# Reshaping a nanobody against a bacterial RNA-binding protein

The target was an RNA-binding protein from Chloroflexota, possibly just one domain of it, and the binder was a 123-residue nanobody. All structures and binding effects here are model predictions, not experimental findings.

Target sequence: MVAKEGKMCLAKVYLSTNGQRELLVEEVTSLKIEGKMLHLRTLFGEQKEIAAAVREVDFQNSTITLDKLG

Starting nanobody: QVQLQESGGGLVQPGGSLRLSCAASGDGFGTYIVGWYRQAPGHQRELVAVKVSEDLTAYTESVKGRFTISRDNARKMVYLQMNSLKPEDTAVYYCNASNDLFGEDEGEPGTYWGQGTQVTVSS

This is the structural model for those sequences.
């Protein structure tokens, strides 16, 4: 899916642990930050919560990399 | 709720600079992700810059190295410094505050937009 012009519509979200990056979830349409918790929502309405910080956002490739907290 | 008002737009020659300001009012400004979007006639509104956290700022590729987003939580201000402006930067620029990294959808709780300020880059 091509993102809307200049914005991230569908994203792949990776979790980074010890310098390795693994795909956590894809087709993400919502990422809300509430304290140390991130709330992810997918195109199909699936939701995931994770204690993590956003490390990197790449709008050109529609990818987000998270660092797990704790 | 947050209300946003942009200012600082205008007409500028290619290669020039402008600084956009966005004044926020209401509660909770410091907890929102802030950003700047732009919309040219006949085009969809597009992301320009977003300040995800104190340590993470992201820009669309076409403005990297030329534009800088910043914020001042004490004064409830968001800024966009635009340097080396090109005719392709001509657009209405909107300030955004949202609890969502993807927070472009109008009417969604926790997403707020200003009314926009026109930037025109022309000879």

Numbering runs sequentially along each chain, not by an antibody scheme, and target residues are labelled as such.

The starting design laid its CDR3 loop along the target strand from T29 to I33. Binder N99 and L101 made backbone hydrogen bonds there, F102 lay among hydrophobic side chains, and D100 and E108 formed salt bridges with target K32. CDR2 and framework L47 covered a second patch, from target V54 to F59. Each mutant was built on the best design so far, the incumbent, and compared with it.

## Mutant 1

The substitutions were F to I at position 102 and E to P at 106. F102 had packed against target M8, A11, V28 to L31 and I64, while E106 had no steady contact. The pair was predicted to boost binding greatly, and both were kept.

I102 held the same neighbours and added backbone hydrogen bonds to target K7 and M8. Isoleucine may have fitted better, or the proline may have stiffened the loop without touching the target.

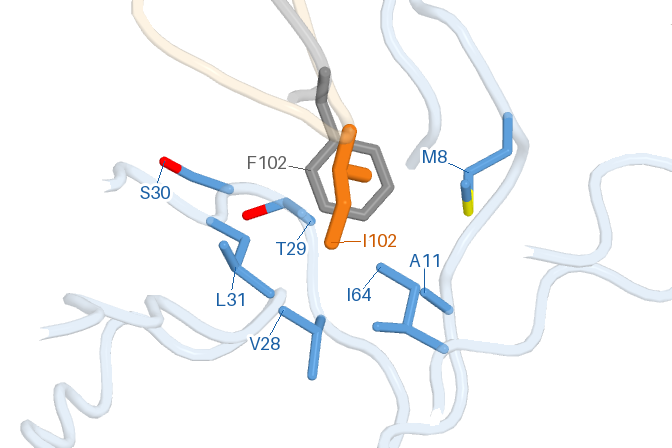
F to I at 102 near target M8, L31 and I64, with the old side chain gray, the new one orange and target residues blue. Throughout, dashed lines are the polar contacts of just the one model drawn; the text follows the consensus of the predictions, so the two can differ.

## Mutant 2

Next came L to M at position 56, N to V at 99 and D to L at 100. L56 had touched target V54 and R55, N99 target K32, and D100 had hydrogen-bonded to target K7, S30 and L31. Modelled binding moved sharply downward.

M56 traded target R55 for E56 and V57, and V99 gained a backbone bond to target I33. L100 only touched target K32, and its lost hydrogen bonds may have gone uncompensated.

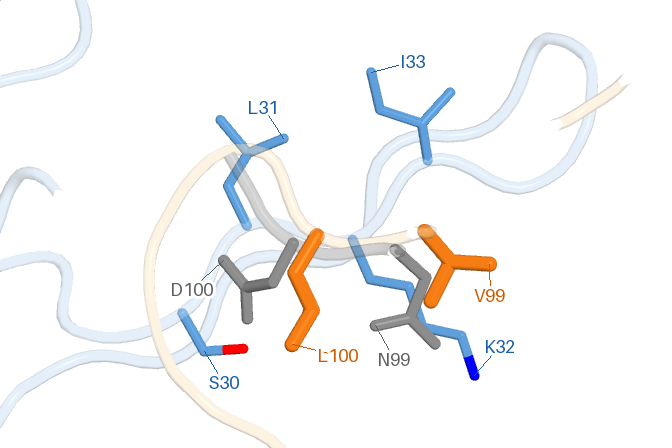
D to L at 100 and N to V at 99, with target S30 to I33.

## Mutant 3

This mutant combined Y to E at position 59, D to N at 100 and I to L at 102. Y59 had no steady contact, while D100 and I102 both bonded to target K7. According to the prediction, the binder became worse at holding the target.

E59 grazed target F59. Packing at 100 and 102 survived, but the backbone bonds to target K7 and M8 vanished, a plausible cost.

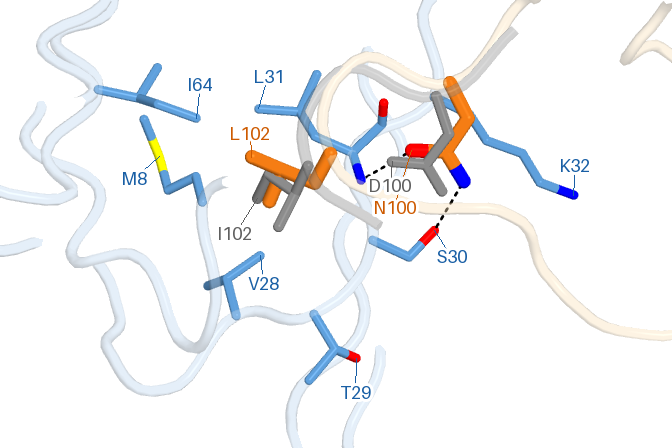
I to L at 102 and D to N at 100, with target M8, S30 and L31.

## Mutant 4

Here the substitutions were L to F at position 56, beside target V54 and R55, and L to I at 101, which touched target L31, V54, V57 and I64. They rendered the binder much less potent in the model.

I101 kept its contacts and added target I33. F56 left target V54 and R55 for E56 and V57, suggesting that the ring was too bulky for the original spot.

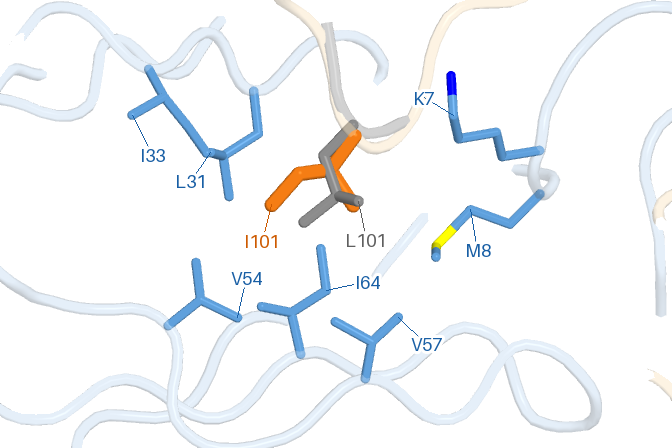
L to I at 101 among target L31, I33, V54, V57 and I64.

## Mutant 5

The changes were L to V at position 56, D to Y at 100 and G to A at 103. L56 had touched target V54 and R55, D100 had bonded to target K7, S30 and L31, and G103 had brushed target G6 and T29. The variant was expected to surpass the incumbent, and it took over.

The pose shifted. V56 kept both partners, Y100 rested on target K32, and A103 grazed target T29. I102 now made a backbone bond to target L31, and E104 hydrogen-bonded to target T29. This closer pairing with the strand may have repaid the loss of the aspartate's bonds.

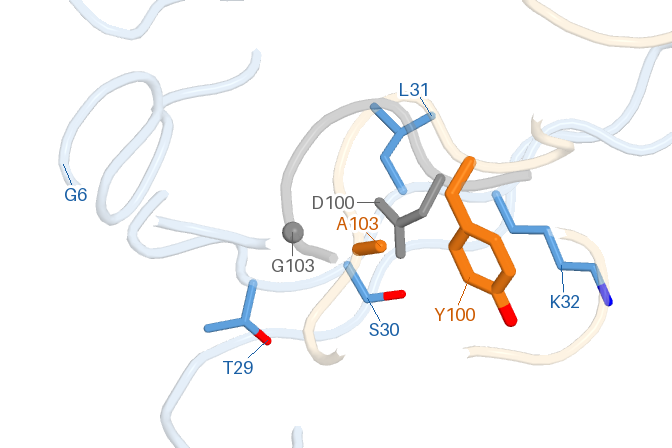
D to Y at 100 and G to A at 103, with target T29 to K32.

## Mutant 6

This mutant took V to P at position 50 and Y to Q at 59. V50 had packed on target F59, which Y59 only skimmed. So edited, the binder was predicted to bind far less strongly.

P50 still reached target F59 and Q59 grazed target E56 and V57, but the binder moved, and V52 lost target V54. Proline lacks a backbone NH and may have distorted the strand leading into CDR2.

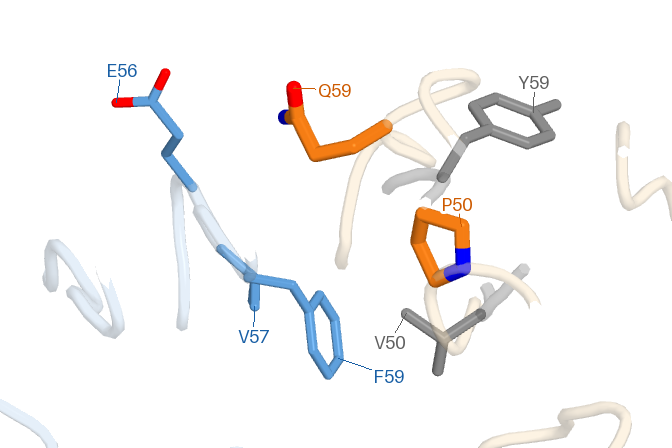
Y to Q at 59 and V to P at 50, with target E56, V57 and F59.

## Mutant 7

The substitutions were V to L at position 50, L to W at 101 and E to L at 104. V50 had touched target F59, L101 the hydrophobic patch around target L31, and E104 had a salt bridge to target R41. Together they reduced predicted binding severely.

The model found no reliable placement. Crowding by tryptophan and the missing charge were both possible causes.

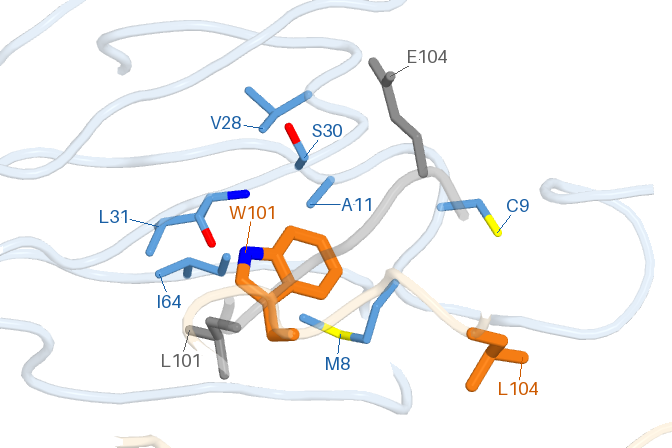
L to W at 101 and E to L at 104, with target M8, S30, L31 and I64.

## Mutant 8

Next were V to F at position 52, which had touched target V54, and P to W at 106, which had grazed target V2. Computed binding fell steeply.

F52 moved over to target V57, and W106 lay against target E5 to K7. Those additions apparently did not make up for losing the valine's fit or the proline's rigidity.

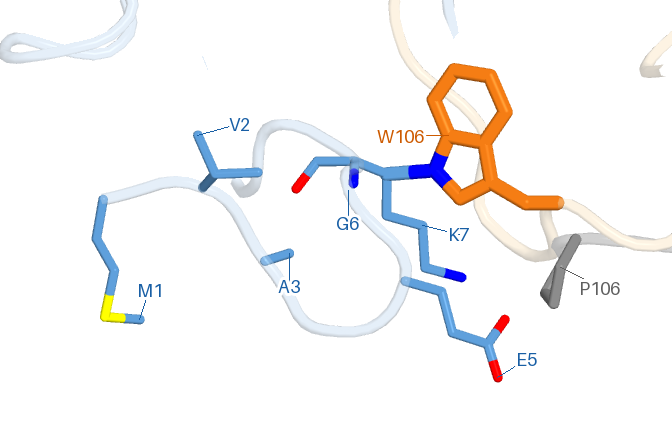
P to W at 106 beside target V2, E5, G6 and K7.

## Mutant 9

This mutant carried Y to W at position 100, A to K at 103 and P to L at 106. Y100 had rested on target K32, while the other two had brushed target T29 and V2 respectively. The prediction made it worse at holding the target.

W100 spread across target S30 to K32, K103 made only glancing contacts, and L106 made no steady ones. The contacts did not explain the decline.

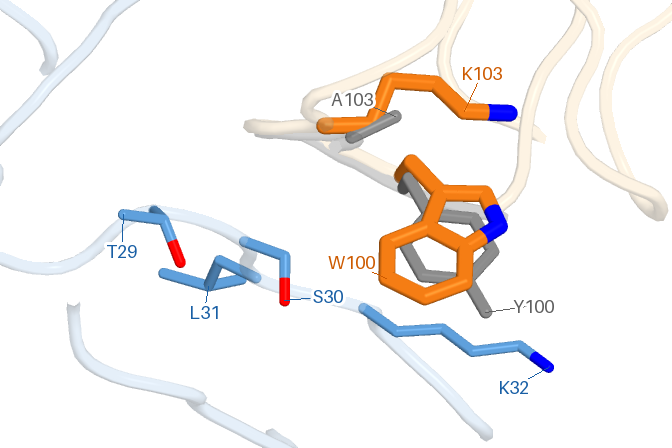
Y to W at 100 and A to K at 103, with target T29 to K32.

## Mutant 10

The substitutions were A to P at position 58, against target V57 and F59, and Y to S at 100, against target K32. The model suggested a far less potent binder.

P58 kept only target F59, and S100 bonded to the backbone of target L31. The binder shifted, and N99 and I102 lost their backbone bonds to the strand, probably a heavy cost.

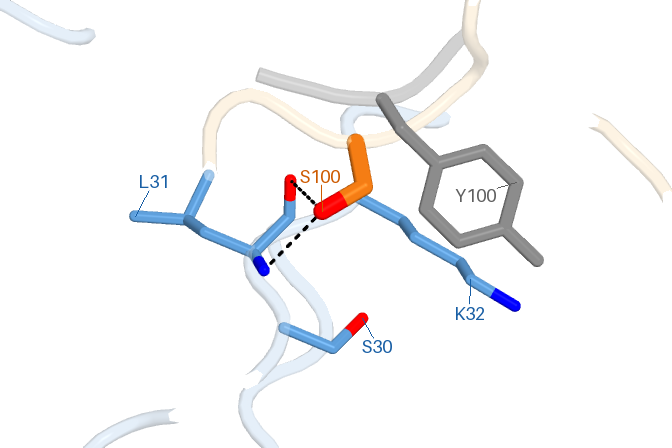
Y to S at 100 beside target S30, L31 and K32.

## Mutant 11

Here came Y to K at position 100 and E to H at 104. Y100 had touched target K32, and E104 had engaged target T29, S30 and R41. The variant was expected to fall well short of the incumbent.

K100 stayed against target K32, putting like charges together, while H104 merely brushed target T29 and lost the salt bridge. Both changes likely suited this basic surface poorly.

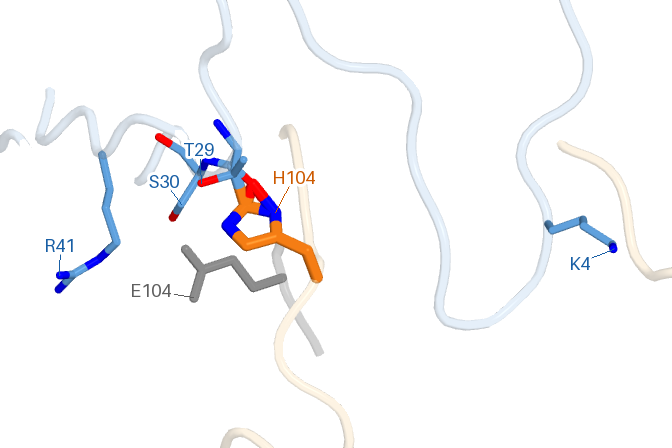
E to H at 104 near target T29, S30 and R41.

## Mutant 12

The changes were Y to V at position 59, which had skimmed target F59, and I to Q at 102, which had packed on target M8, T29 to L31 and I64. The mutant was predicted to bind much less strongly.

V59 remained peripheral. In a shifted pose, Q102 left the strand for target K7 and M8, and E104 lost target T29. A polar amide was probably a poor match for the greasy site.

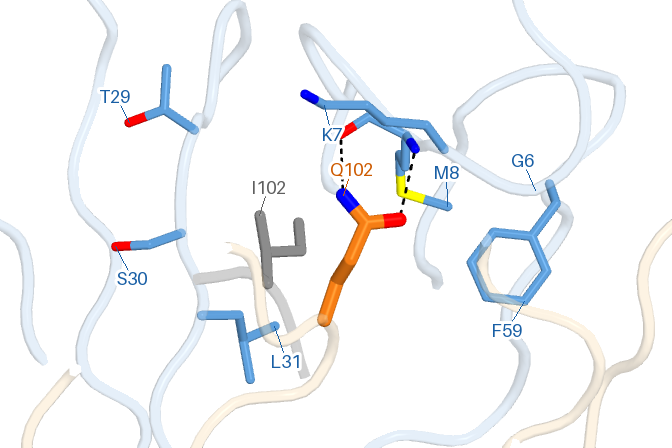
I to Q at 102 with target K7, M8 and T29 to L31.

## Mutant 13

This mutant paired Y to N at position 100, on target K32, with L to M at 101, on target L31, V54, V57 and I64. The pair cut predicted binding substantially.

N100 bonded to target K7, S30 and L31, and M101 added target I33. However, the bonds from I102 to target L31 and from E104 to target T29 disappeared, and these may have mattered more.

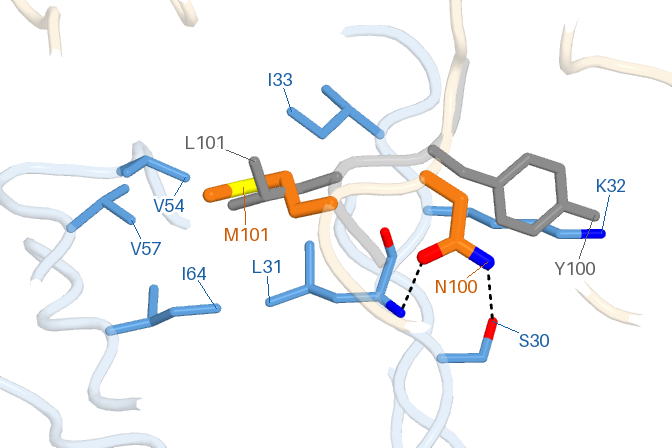
L to M at 101 and Y to N at 100, with target S30 to I33.

## Mutant 14

The substitutions were A to W at position 58 and L to V at 101. A58 had touched target V57 and F59, and L101 target L31, V54, V57 and I64. Modelled binding moved upward, and this became the incumbent.

W58 stretched across target V57 to Q60. V101 kept target L31 and I64, picked up I33 and F59, and made a backbone bond to target M1. Binder V52 and V56 both gained target V57. The smaller residue may have let CDR2 settle closer while the large ring covered more surface.

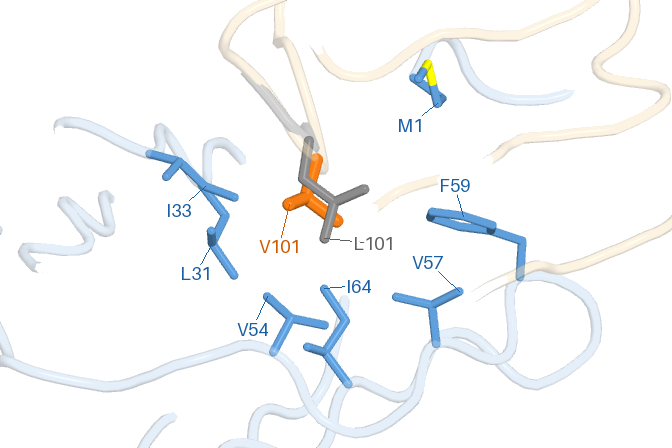
L to V at 101 among target M1, L31, I33, F59 and I64.

## Mutant 15

Next came V to L at position 52, V to W at 101 and I to L at 102. V52 had touched target V54 and V57, while the other two had backbone bonds to target L31. By the prediction, the binder became far worse at holding the target.

No trustworthy pose emerged. The same had happened with the earlier tryptophan at 101, hinting at limited room there.

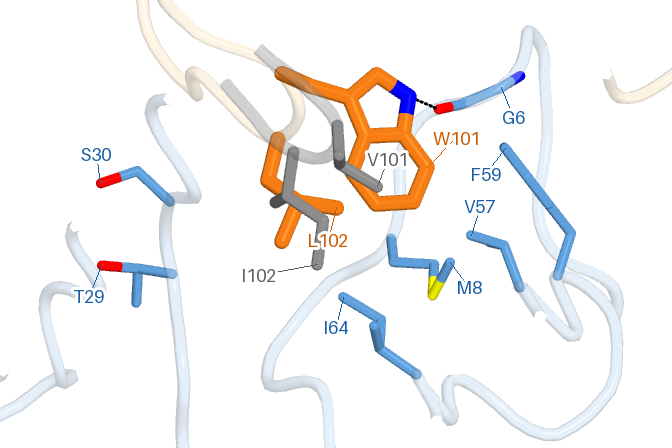
V to W at 101 and I to L at 102, with target S30, V57, F59 and I64.

## Mutant 16

This mutant combined V to S at position 52, V to I at 56 and Y to Q at 100. The valines had shared the target's V54 to V57 stretch, and Y100 had lain on target K32. The changes left the binder much less potent in the model.

Its placement was uncertain, so no contacts could be read. Losing nonpolar packing at 52 and 100 was one possible cause.

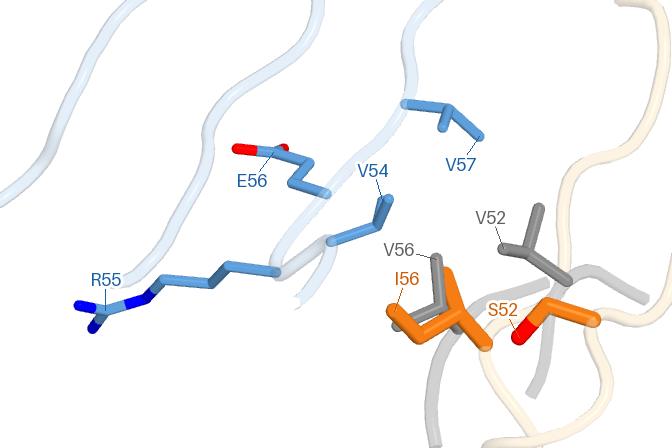
V to I at 56 and V to S at 52, overlaid on the incumbent's pose beside target V54 to V57.

## Mutant 17

The substitutions were N to W at position 99 and Y to E at 100. Both old residues had touched target K32, and N99 had a backbone bond to target I33. The variant was expected to trail the incumbent by a wide margin.

W99 kept only target K32, and E100 bonded to target K7 and S30. Backbone bonds from 99 to target I33, 101 to target M1 and 102 to target L31 were lost, suggesting that the loop no longer lay properly along the strand.

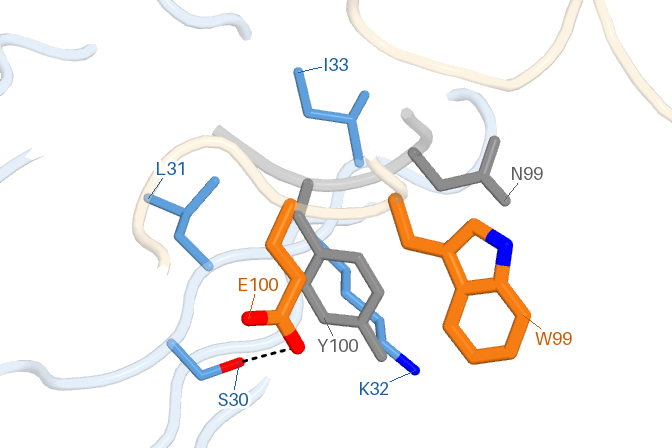
Y to E at 100 and N to W at 99, with target S30 to I33.

## Mutant 18

The changes were V to I at position 56 and W to L at 58, which together had covered target V54 to Q60. The edited binder was predicted to bind far less strongly.

I56 held only target V54 and R55, and L58 only target V57. Binder L47 and V50 also lost target F59, so the ring may have been supporting the whole patch.

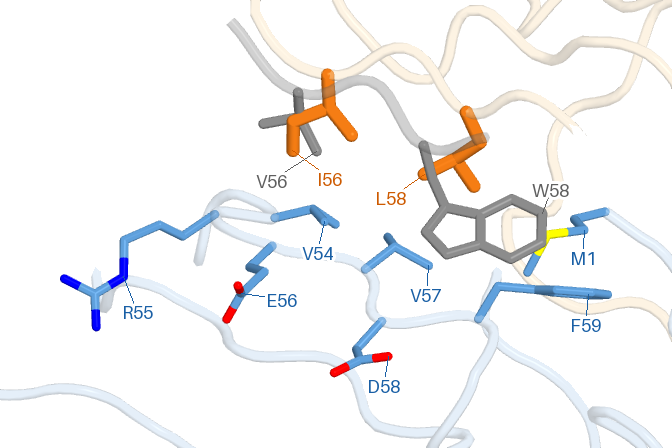
V to I at 56 and W to L at 58, along target V54 to F59.

## Mutant 19

This mutant took Y to D at position 100, I to K at 102 and E to L at 104. Y100 had touched target K32, I102 target T29, S30 and I64, and E104 had paired with target R41. The set reduced predicted binding greatly.

In a shifted pose, D100 bonded to target S30 and L31, K102 reached the backbone of target C9, and L104 moved to target F59. Placing a charge near hydrophobic residues and losing the salt bridge probably both hurt.

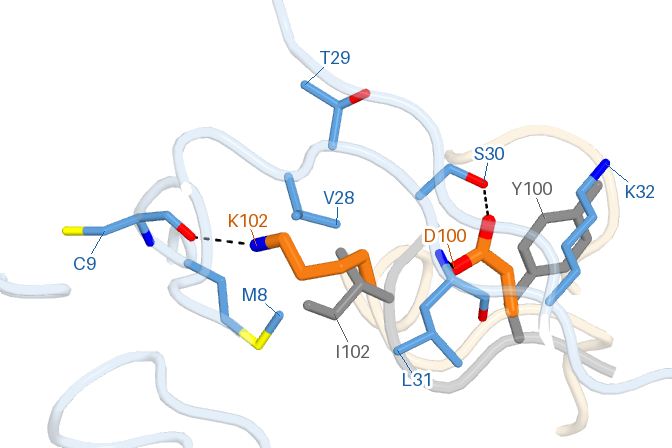
I to K at 102 and Y to D at 100, with target M8, C9 and T29 to K32.

## What this target wants

The best design was mutant 14, with a confidently modelled interface and far better predicted binding than the start. It carried V56, W58, Y100, V101, I102, A103 and P106 as its substitutions.

Final nanobody: QVQLQESGGGLVQPGGSLRLSCAASGDGFGTYIVGWYRQAPGHQRELVAVKVSEDVTWYTESVKGRFTISRDNARKMVYLQMNSLKPEDTAVYYCNASNYVIAEDPGEPGTYWGQGTQVTVSS

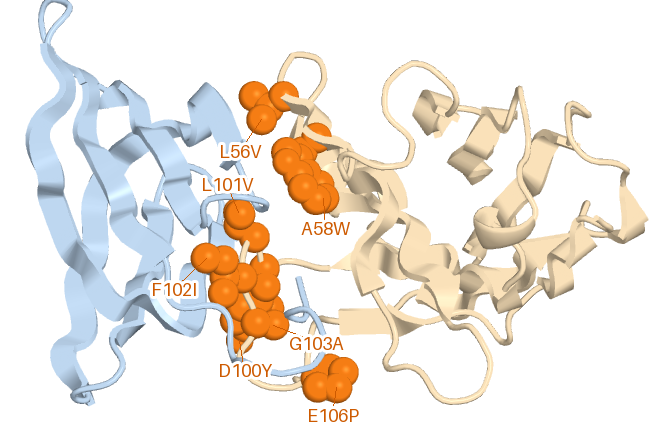
The final complex, with the target pale blue, the binder pale orange and the changed side chains as orange spheres.

Substitutions always came in groups, so single-position preferences are inferences. The predictions favored a CDR3 paired backbone to backbone with the target's strand, through N99 to target I33 and through 101 and 102 to target L31. They favored compact hydrophobic side chains there, valine at 101 and isoleucine at 102, flanked by tyrosine at 100 on target K32 and glutamate at 104 on target T29 and R41. On the second patch, they favored valines at 50, 52 and 56 and a broad tryptophan at 58, covering target V54 to Q60.

They disfavored tryptophan at 99 or 101, polar or charged residues at 102, proline at 50 or 58, and replacing E104 or P106. Extra side-chain hydrogen bonds at 100 did not rescue mutants that lost the backbone pairing.